Antibody substitutions against a TIGR00156 family protein

The target is a TIGR00156 family protein from Arcobacteraceae, and the site is a patch of strands and loops with a short stretch of helix. The binder is an antibody Fv. Nothing here is measured in a lab: the structures are predictions, and each effect is judged by how a model rates the interface.

Target sequence: MKKSLILASLLFASTTVFADFTGNTSESKSQGGFSGPSISKTTIEQAKTLKDDKPVVIKGKIIKHLGKDKYLFSDSSGEITIEIDHDDWRGVNVGPEDTITIYGEIDKDWNSIEIDVDSVKK

Starting Fv: VH: EVQLVQSGAEVKKPGESLKISCKGSGYKFADYGLGWVRQMPGKGLEWMGMIQPGSGEARYSPSFQGQVTISADKSITTAYLQWSSLKASDTAMYYCARILDPRDESGEQPWGQGTLVTVSS VL: DIVMTQTPLSSPVTLGQPASISCRSSQSLLNKDDYQLLSWLQQRPGQPPRLLIYKASNRGSGVPDRFSGSGAGTDFTLKISRVEAEDVGVYYCMQSVKGPFTFGGGTKVEIK

A model of the two together, with the target as the first chain:
Amino acid sequence: MKKSLILASLLFASTTVFADFTGNTSESKSQGGFSGPSISKTTIEQAKTLKDDKPVVIKGKIIKHLGKDKYLFSDSSGEITIEIDHDDWRGVNVGPEDTITIYGEIDKDWNSIEIDVDSVKK
Amino acid sequence: EVQLVQSGAEVKKPGESLKISCKGSGYKFADYGLGWVRQMPGKGLEWMGMIQPGSGEARYSPSFQGQVTISADKSITTAYLQWSSLKASDTAMYYCARILDPRDESGEQPWGQGTLVTVSS
Amino acid sequence: DIVMTQTPLSSPVTLGQPASISCRSSQSLLNKDDYQLLSWLQQRPGQPPRLLIYKASNRGSGVPDRFSGSGAGTDFTLKISRVEAEDVGVYYCMQSVKGPFTFGGGTKVEIK
């Protein structure tokens, strides 16, 4: 939990850190890409403590279709409703026994805490 | 049985602080949002704000932002509504109520019994 | 904020006769999952509010079938088919589609 919060704080300050990442990486010569901190995977329980619109990466299973584009997603820490628009599946087929990683954002309102999923990986 | 039990009536003077409570029982307190509703004498109902007890995150209606503090202690299944400096216009009945989940089909919404706060010189 | 407008403000009714209360919202109360997130609450004199209707048309637990809700989008109605003495009180519509949740101004039902 605390390590994930620290990484979220570092992401908030990332504009200055991005300027400093132009050297000393093990990446291939042709990339020149970003070598700094990335969004860390969290548990469902940890994700629920984040503020609205925060990005999340969570590994777990879809255990139930709730109707429409909504599903019940589970890991060892708990369960959360996720929304995956038809196009965001990108042809990935998922059953209840498949462990997947979801990439998305926290979506909070007064009556709900959910994840709006942008992509799914097996 | 699901119950929300509020602290007793308060008589205060302007400028005093106050913290009133709402204790939940009979359900998993951390799993449901809980909100505070004001009813001024002879007036309607208005949501002041709510808390998600699992995260401790509070949200406020705009007219109450900065005017009160909503908090919870999930270890004793209790939510709080708090003023740092009461005004006479804070005289009202205050209710706590569990936030309805859109997927809940029980047909139940627990409400506290209300806490009357009177603020006068 | 979603503005909720109730009419009438007062509804004096003869015992055994019907009552009808209207609620109009400034924007649709249909959420992304196709729920109409409109509730009706009853507040009897000296009591906390009580859930009567949720999701526009579902009766709350223990609510008599003389209470019915209907409507969609921005226009909703609560009907009491035969008003009884215990129905005296103030009725509120409430939206829960988007925070902050908001109430209508209330309709006082009383026996004339």
């Amino acid at each position: 939990m605390k390590k994930s919060l620290i990484l979220a704080s570092l992401l908030f300050a990332s504009t200055t850190v991005f300027a400093d990442f132009t050297g000393n990486t093990s990446e291939s010569k042709s990339q020149g890409g970003f070598s700094g901190p990335s969004i860390s995977k969290t548990t469902i329980e940890q994700a629920k403590t984040l503020k609205d619109d925060k990005p999340v990466v969570i590994k777990g299973k879809i255990i139930k279709h709730l109707g429409k584009d909504k599903y019940l997603f589970s890991d060892s820490s708990g369960e959360i409703t996720i929304e995956i628009d038809h196009d965001d599946w990108r042809g990935v087929n998922v059953g209840p026994e498949d462990t997947i990683t979801i990439y998305g954002e926290i979506d909070k309102d007064w009556n709900s805490i959910e994840i709006d999923v942008d992509s799914v990986k097996k | 049985e699901v119950q929300l039990v509020q602290s007793g009536a308060e008589v205060k003077k302007p400028g005093e602080s106050l913290k009133i409570s709402c204790k939940g029982s009979g359900y998993k307190f951390a799993d449901y949002g809980l909100g505070w509703v004001r009813q001024m004498p002879g007036k309607g109902l208005e949501w002041m704000g709510m808390i998600q007890p699992g995260s401790g995150e509070a949200r406020y209606s705009p007219s109450f932002q900065g005017q009160v503090t909503i908090s919870a202690d999930k270890s004793i299944t209790t939510a709080y509504l708090q003023w740092s400096s009461l005004k006479a216009s804070d005289t009202a009945m205050y209710y706590c109520a569990r936030i309805l989940d859109p997927r809940d089909e029980s047909g139940e919404q627990p409400w506290g019994q209300g806490t009357l706060v009177t603020v006068s010189s | 904020d979603i503005v909720m407008t109730q009419t009438p403000l007062s509804s004096p009714v003869t015992l055994g006769q019907p009552a009808s209360i209207s609620c109009r919202s400034s924007q649709s109360l249909l959420n992304k999952d196709d729920y109409q997130l409109l509730s009706w609450l009853q507040q009897r004199p000296g009591q906390p509010p009580r859930l009567l209707i949720y999701k526009a048309s579902n009766r709350g637990s223990g609510v008599p079938d003389r209470f019915s809700g209907s409507g969609a989008g921005t226009d909703f109605t609560l009907k009491i088919s035969r008003v009884e003495a215990e129905d005296v009180g103030v009725y509120y519509c409430m939206q829960s589609v988007k925070g902050p949740f908001t109430f209508g101004g209330g309709t006082k039902v009383e026996i004339k």

Numbering is sequential along each chain, and antibody residues are marked heavy-chain or light-chain. At the start, the target loop bearing W110 and N111 meets both chains, while target K68, K70 and K108 pair with acidic antibody residues. Each design makes one substitution in the template, the best design so far.

Heavy-chain R103W replaces a CDR-H3 arginine that rests against target K70, a like charge. Predicted stability is essentially unchanged, and the template stays. The tryptophan lies on target L66, K70 and T81, but neither the wider contact nor the removal of the charge brings a net gain.

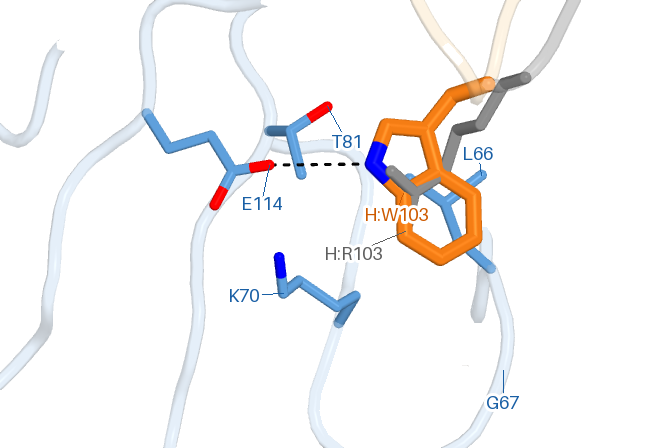
Heavy-chain R103W near target L66, K70 and T81, with the old side chain gray, the new one orange and target residues blue. Each close-up shows one of several predicted models, with close polar atoms joined by dashes; the text goes by what most predictions agree on, which may be fewer bonds.

Light-chain P100L changes a CDR-L3 proline that sits against target W110. It is predicted to destabilize the complex and is dropped. The model cannot place this variant reliably, so one can only infer that the rigid proline helps shape the loop around W110.

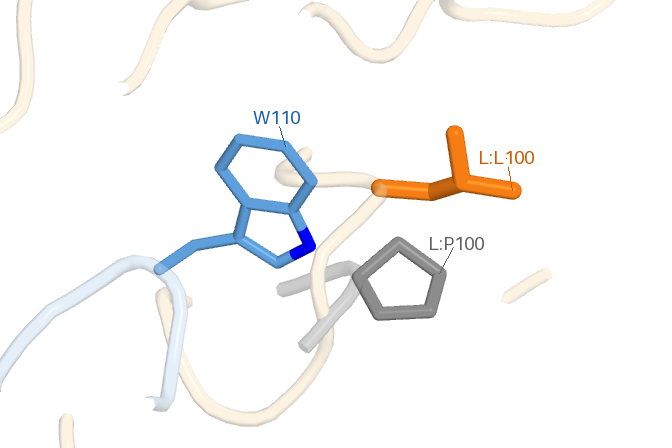
Light-chain P100L beside target W110.

Light-chain V97L lengthens a CDR-L3 valine that only grazes target D109. The predicted effect is neutral, so valine remains. Leucine brushes target D109 and N111, probably too lightly to matter.

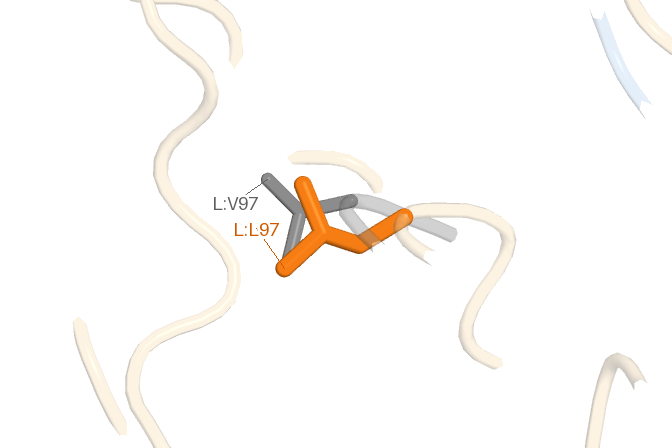
Light-chain V97L, with no target residue near enough to be drawn.

Heavy-chain R103Y returns to the arginine beside target K70. The complex is predicted to be about as stable as the template, which is retained. Tyrosine covers target L66, K70 and T81 just as tryptophan does, suggesting that this patch accepts large side chains without preferring an aromatic one.

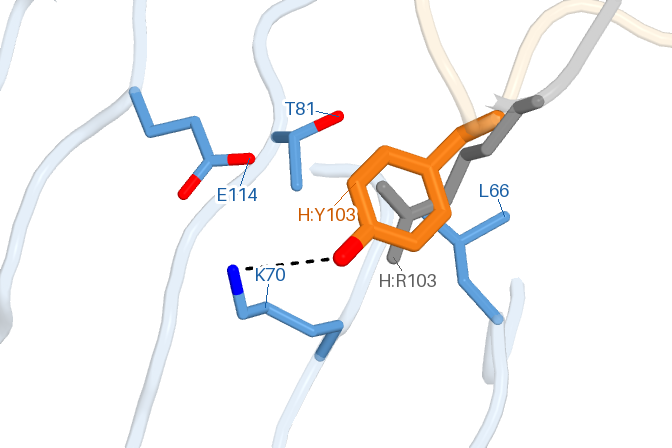
Heavy-chain R103Y with target L66, K70, T81 and E114.

Light-chain G99E puts an acid in place of a CDR-L3 glycine in faint contact with target D109 and W110. The prediction is a destabilized complex, and glycine stays. No dependable pose emerges. The added side chain may crowd the target loop, or the antibody loop may need the backbone freedom of glycine.

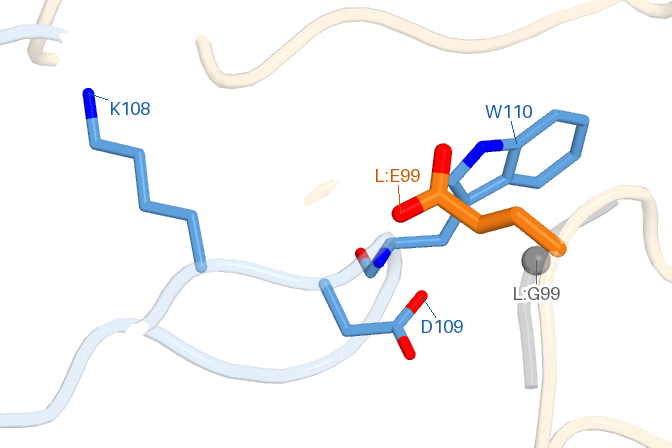
Light-chain G99E laid onto the template's pose, with target K108, D109 and W110.

Light-chain F101W enlarges a CDR-L3 ring that lies against target W110 and N111. This is predicted to destabilize the complex and is not kept. The binding geometry becomes uncertain, perhaps because the bulkier indole does not fit the space that phenylalanine fills.

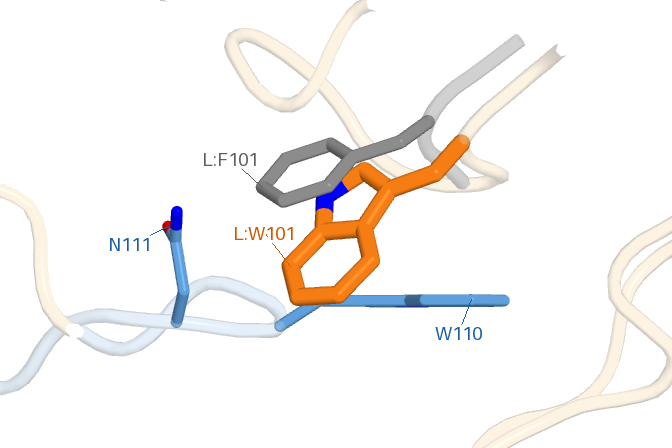
Light-chain F101W next to target W110 and N111.

Light-chain K98Y replaces a CDR-L3 lysine with no consistent target contact. The substitution is predicted to stabilize the complex, and this design becomes the template. Tyrosine makes no lasting contact either, so the contacts do not explain the gain.

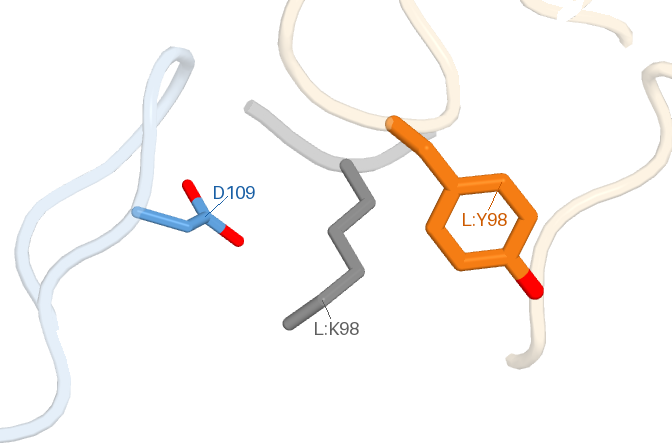
Light-chain K98Y and target D109.

Light-chain D33N neutralizes a CDR-L1 aspartate that rests on target K70 and forms a salt bridge with it, while lying near the like charge of target E114. The model predicts destabilization, so aspartate is retained. Asparagine only skims K70 and E114, and the salt bridge from heavy-chain D31 to target K48 also disappears, although some contacts form elsewhere. Because the two side chains are nearly the same size, the charge pairing with K70 is probably what counts.

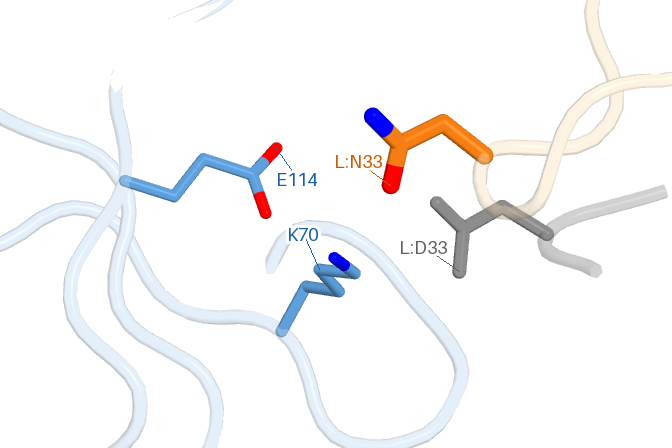
Light-chain D33N with target K70 and E114.

Heavy-chain Q52V shortens a CDR-H2 glutamine that, in this template, touches target K108 and I113 and hydrogen bonds to the backbone of target D109. It is predicted to destabilize the complex and is set aside. Valine keeps no regular contact with the target, and the bridge from heavy-chain D31 to target K48 is lost. The short, branched side chain likely cannot span the gap.

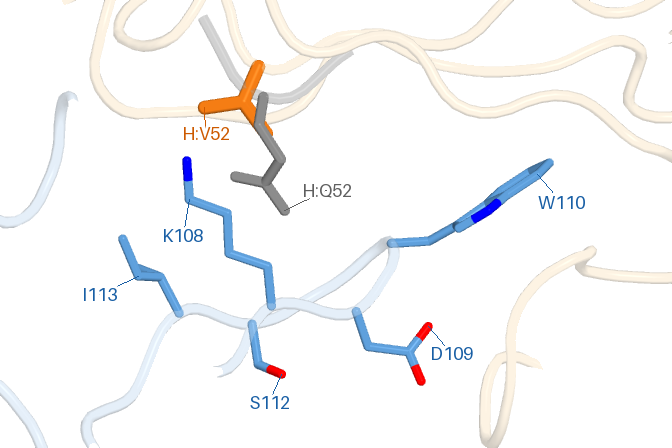
Heavy-chain Q52V facing target K108, D109 and I113.

Heavy-chain D101F replaces a CDR-H3 aspartate that lightly brushes target N111 and S112. A stabilized complex is predicted, and the substitution joins the template. Phenylalanine lies across target N111, S112 and I113. Nearby, heavy-chain Q52 gains a hydrogen bond to the backbone of target S112, and heavy-chain R59 a salt bridge to target D109. The ring probably covers surface that the small acid leaves open, without the cost of burying a charge.

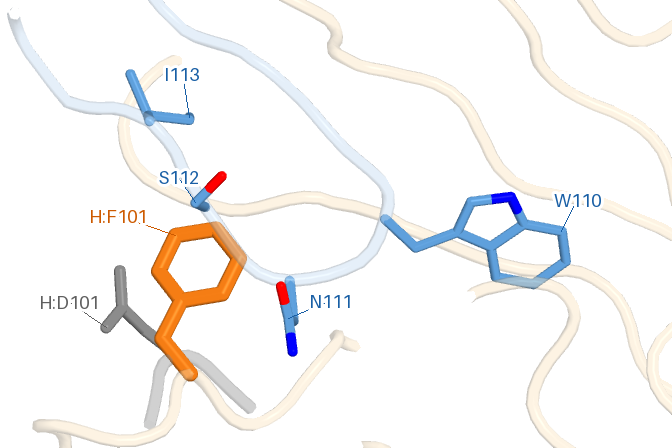
Heavy-chain D101F alongside target W110, N111, S112 and I113.

Heavy-chain E57D trims one methylene from a CDR-H2 glutamate that contacts target K51 and D52 and hydrogen bonds to the D52 backbone. The change is predicted to destabilize the complex, and glutamate stays. Aspartate keeps the hydrogen bond and the K51 contact but no longer packs against D52. Among other shifts, light-chain K32 loses its salt bridge to target E83. With the charge unchanged, reach is the likely difference.

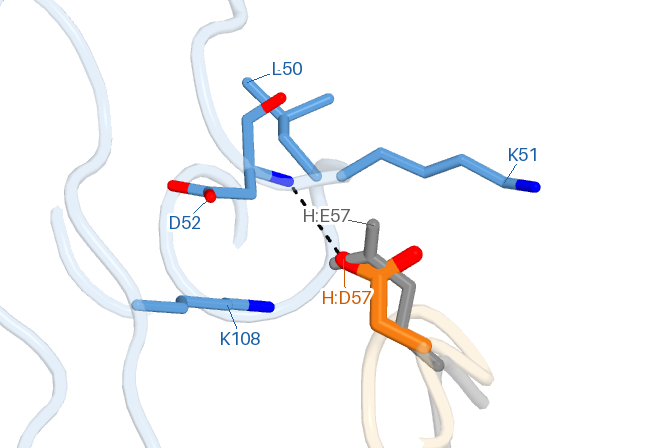
Heavy-chain E57D with target L50, K51, D52 and K108.

Light-chain G99L revisits the CDR-L3 glycine, which now just grazes target W110. It is predicted to destabilize the complex severely and is discarded. The model again finds no convincing arrangement. Since an acidic and a hydrophobic side chain both do harm, limited room or backbone geometry is a likelier cause than charge.

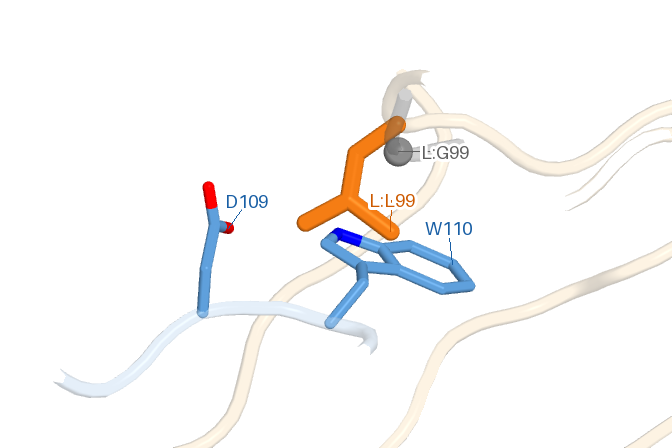
Light-chain G99L laid onto the template's pose, with target D109 and W110.

Heavy-chain G54K adds a long, basic side chain at a CDR-H2 glycine in slight contact with K48 and T49 of the target helix. Destabilization is predicted, and the template is unchanged. Lysine forms a salt bridge with target E45 and leans on K48 and T49. However, heavy-chain D31 loses its hold on K48, and heavy-chain Q52 its hydrogen bond to target S112. The contacts gained seem to be worth less than those displaced.

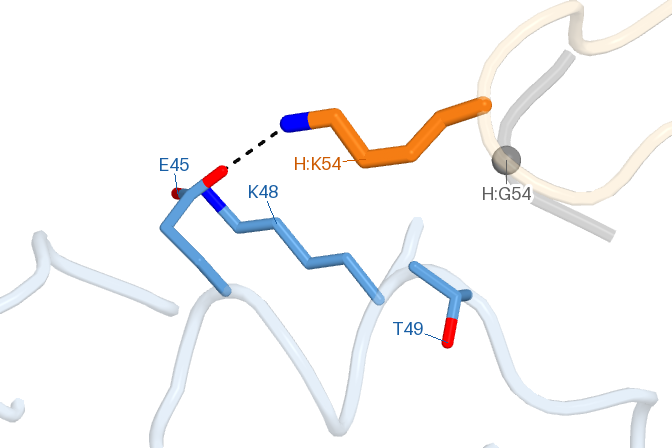
Heavy-chain G54K near target E45, K48 and T49.

Heavy-chain S55R replaces the neighboring serine, which sits against target K51. This is predicted to destabilize the complex strongly, so serine remains. Arginine pairs with target E45 but also presses against the positive target K48. Heavy-chain D31 again loses K48, and heavy-chain Q52 comes off target K108. A long cation appears to suit this lysine-rich patch poorly, even when it finds an acidic partner.

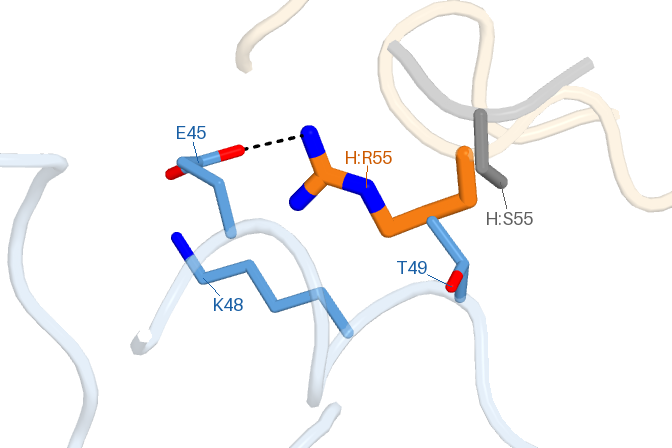
Heavy-chain S55R with target E45, K48 and T49, the earlier antibody laid onto the new pose.

Heavy-chain Q52F puts a ring in place of the glutamine, which at this stage touches target K108 and I113 and hydrogen bonds to the backbones of target D109 and S112. It is predicted to stabilize the complex and is carried into the template. Phenylalanine packs against K108, D109 and I113. Heavy-chain E57 gains a salt bridge to K108, while heavy-chain R59 loses its bridge to D109. Taken with the valine result, this suggests that the position needs enough size to reach the target, and that broad packing can more than replace the hydrogen bonds.

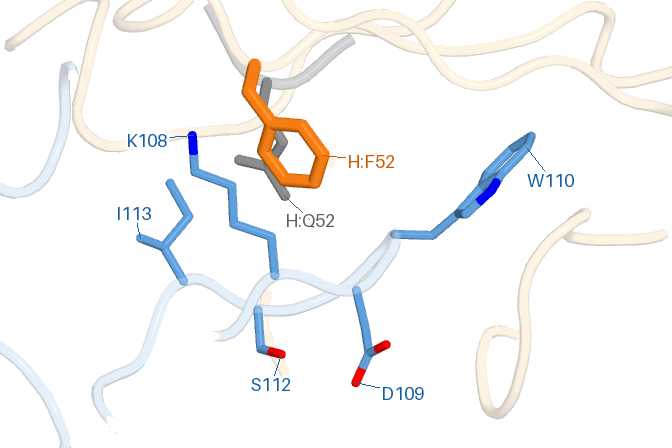
Heavy-chain Q52F facing target K108, D109, S112 and I113.

Heavy-chain D31L removes a CDR-H1 aspartate that lies against target K48 in a salt bridge. Predicted stability holds about level, and the template keeps aspartate. Leucine contacts target E45 and K48, heavy-chain K28 gains a salt bridge to E45, and heavy-chain S55 forms a backbone hydrogen bond with target T49. These may offset the missing charge pair, so its loss in earlier designs need not explain their outcomes alone.

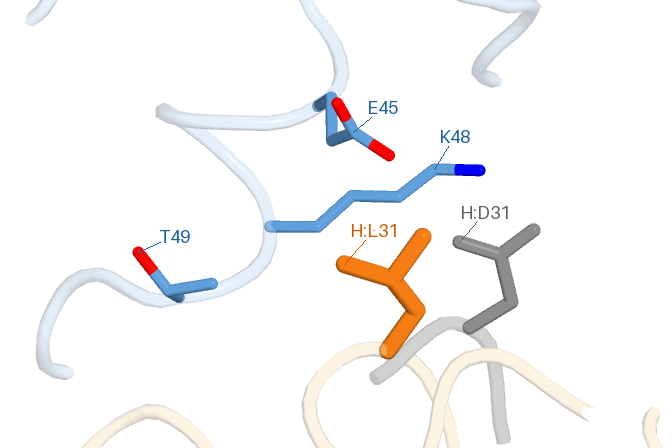
Heavy-chain D31L beside target E45, K48 and T49.

Heavy-chain P102V changes a CDR-H3 proline resting on target N111. The model predicts that it stabilizes the complex, making this the new template. Valine keeps the packing and adds a backbone-to-backbone hydrogen bond with N111, and light-chain V97 gains a backbone hydrogen bond to the same residue. Proline has a constrained backbone and no amide hydrogen, so replacing it plausibly lets the two loops pair.

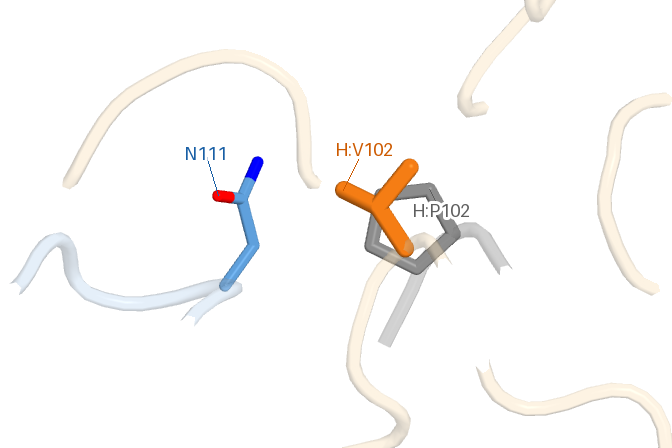
Heavy-chain P102V next to target N111.

The best design combines heavy-chain Q52F+D101F+P102V with light-chain K98Y. Its complex is predicted to be far more stable than the starting one, and its interface is modelled with confidence.

Final Fv: VH: EVQLVQSGAEVKKPGESLKISCKGSGYKFADYGLGWVRQMPGKGLEWMGMIFPGSGEARYSPSFQGQVTISADKSITTAYLQWSSLKASDTAMYYCARILFVRDESGEQPWGQGTLVTVSS VL: DIVMTQTPLSSPVTLGQPASISCRSSQSLLNKDDYQLLSWLQQRPGQPPRLLIYKASNRGSGVPDRFSGSGAGTDFTLKISRVEAEDVGVYYCMQSVYGPFTFGGGTKVEIK

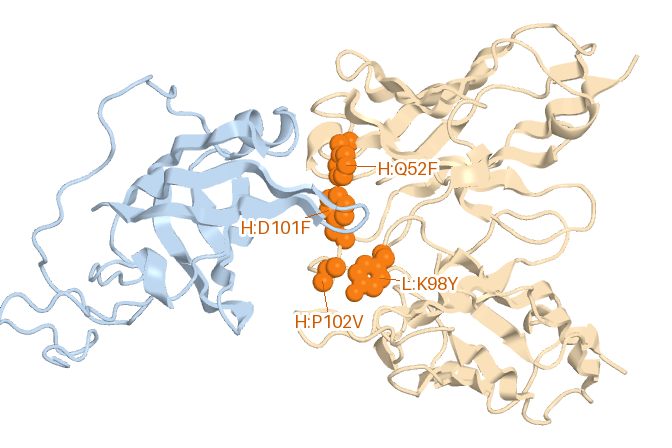
The whole final complex, with the target pale blue, the antibody pale orange and the side chains that differ from the start as orange spheres.

The predictions favor a close fit around the target segment from K108 to I113. Target W110 is held by heavy-chain W47, M50 and R59 and light-chain P100 and F101. Phenylalanines at heavy-chain 52 and 101 extend the packing to target I113, and valine at heavy-chain 102 allows backbone pairing with target N111. In CDR-L3, the model prefers light-chain G99, P100 and F101 to every larger replacement tried, and it favors tyrosine at light-chain 98 for reasons that remain unclear.

Around this core, the predictions favor acids facing the target's lysines, particularly aspartate at light-chain 33 for target K70 and the longer glutamate at heavy-chain 57 for target K51, D52 and K108. Heavy-chain 103 tolerates aromatics and heavy-chain 31 tolerates leucine, without predicted gain. The changes to avoid are added bulk at light-chain 99 to 101, loss of the charge at light-chain 33, shorter side chains at heavy-chain 52 or 57, and long basic residues at heavy-chain 54 or 55.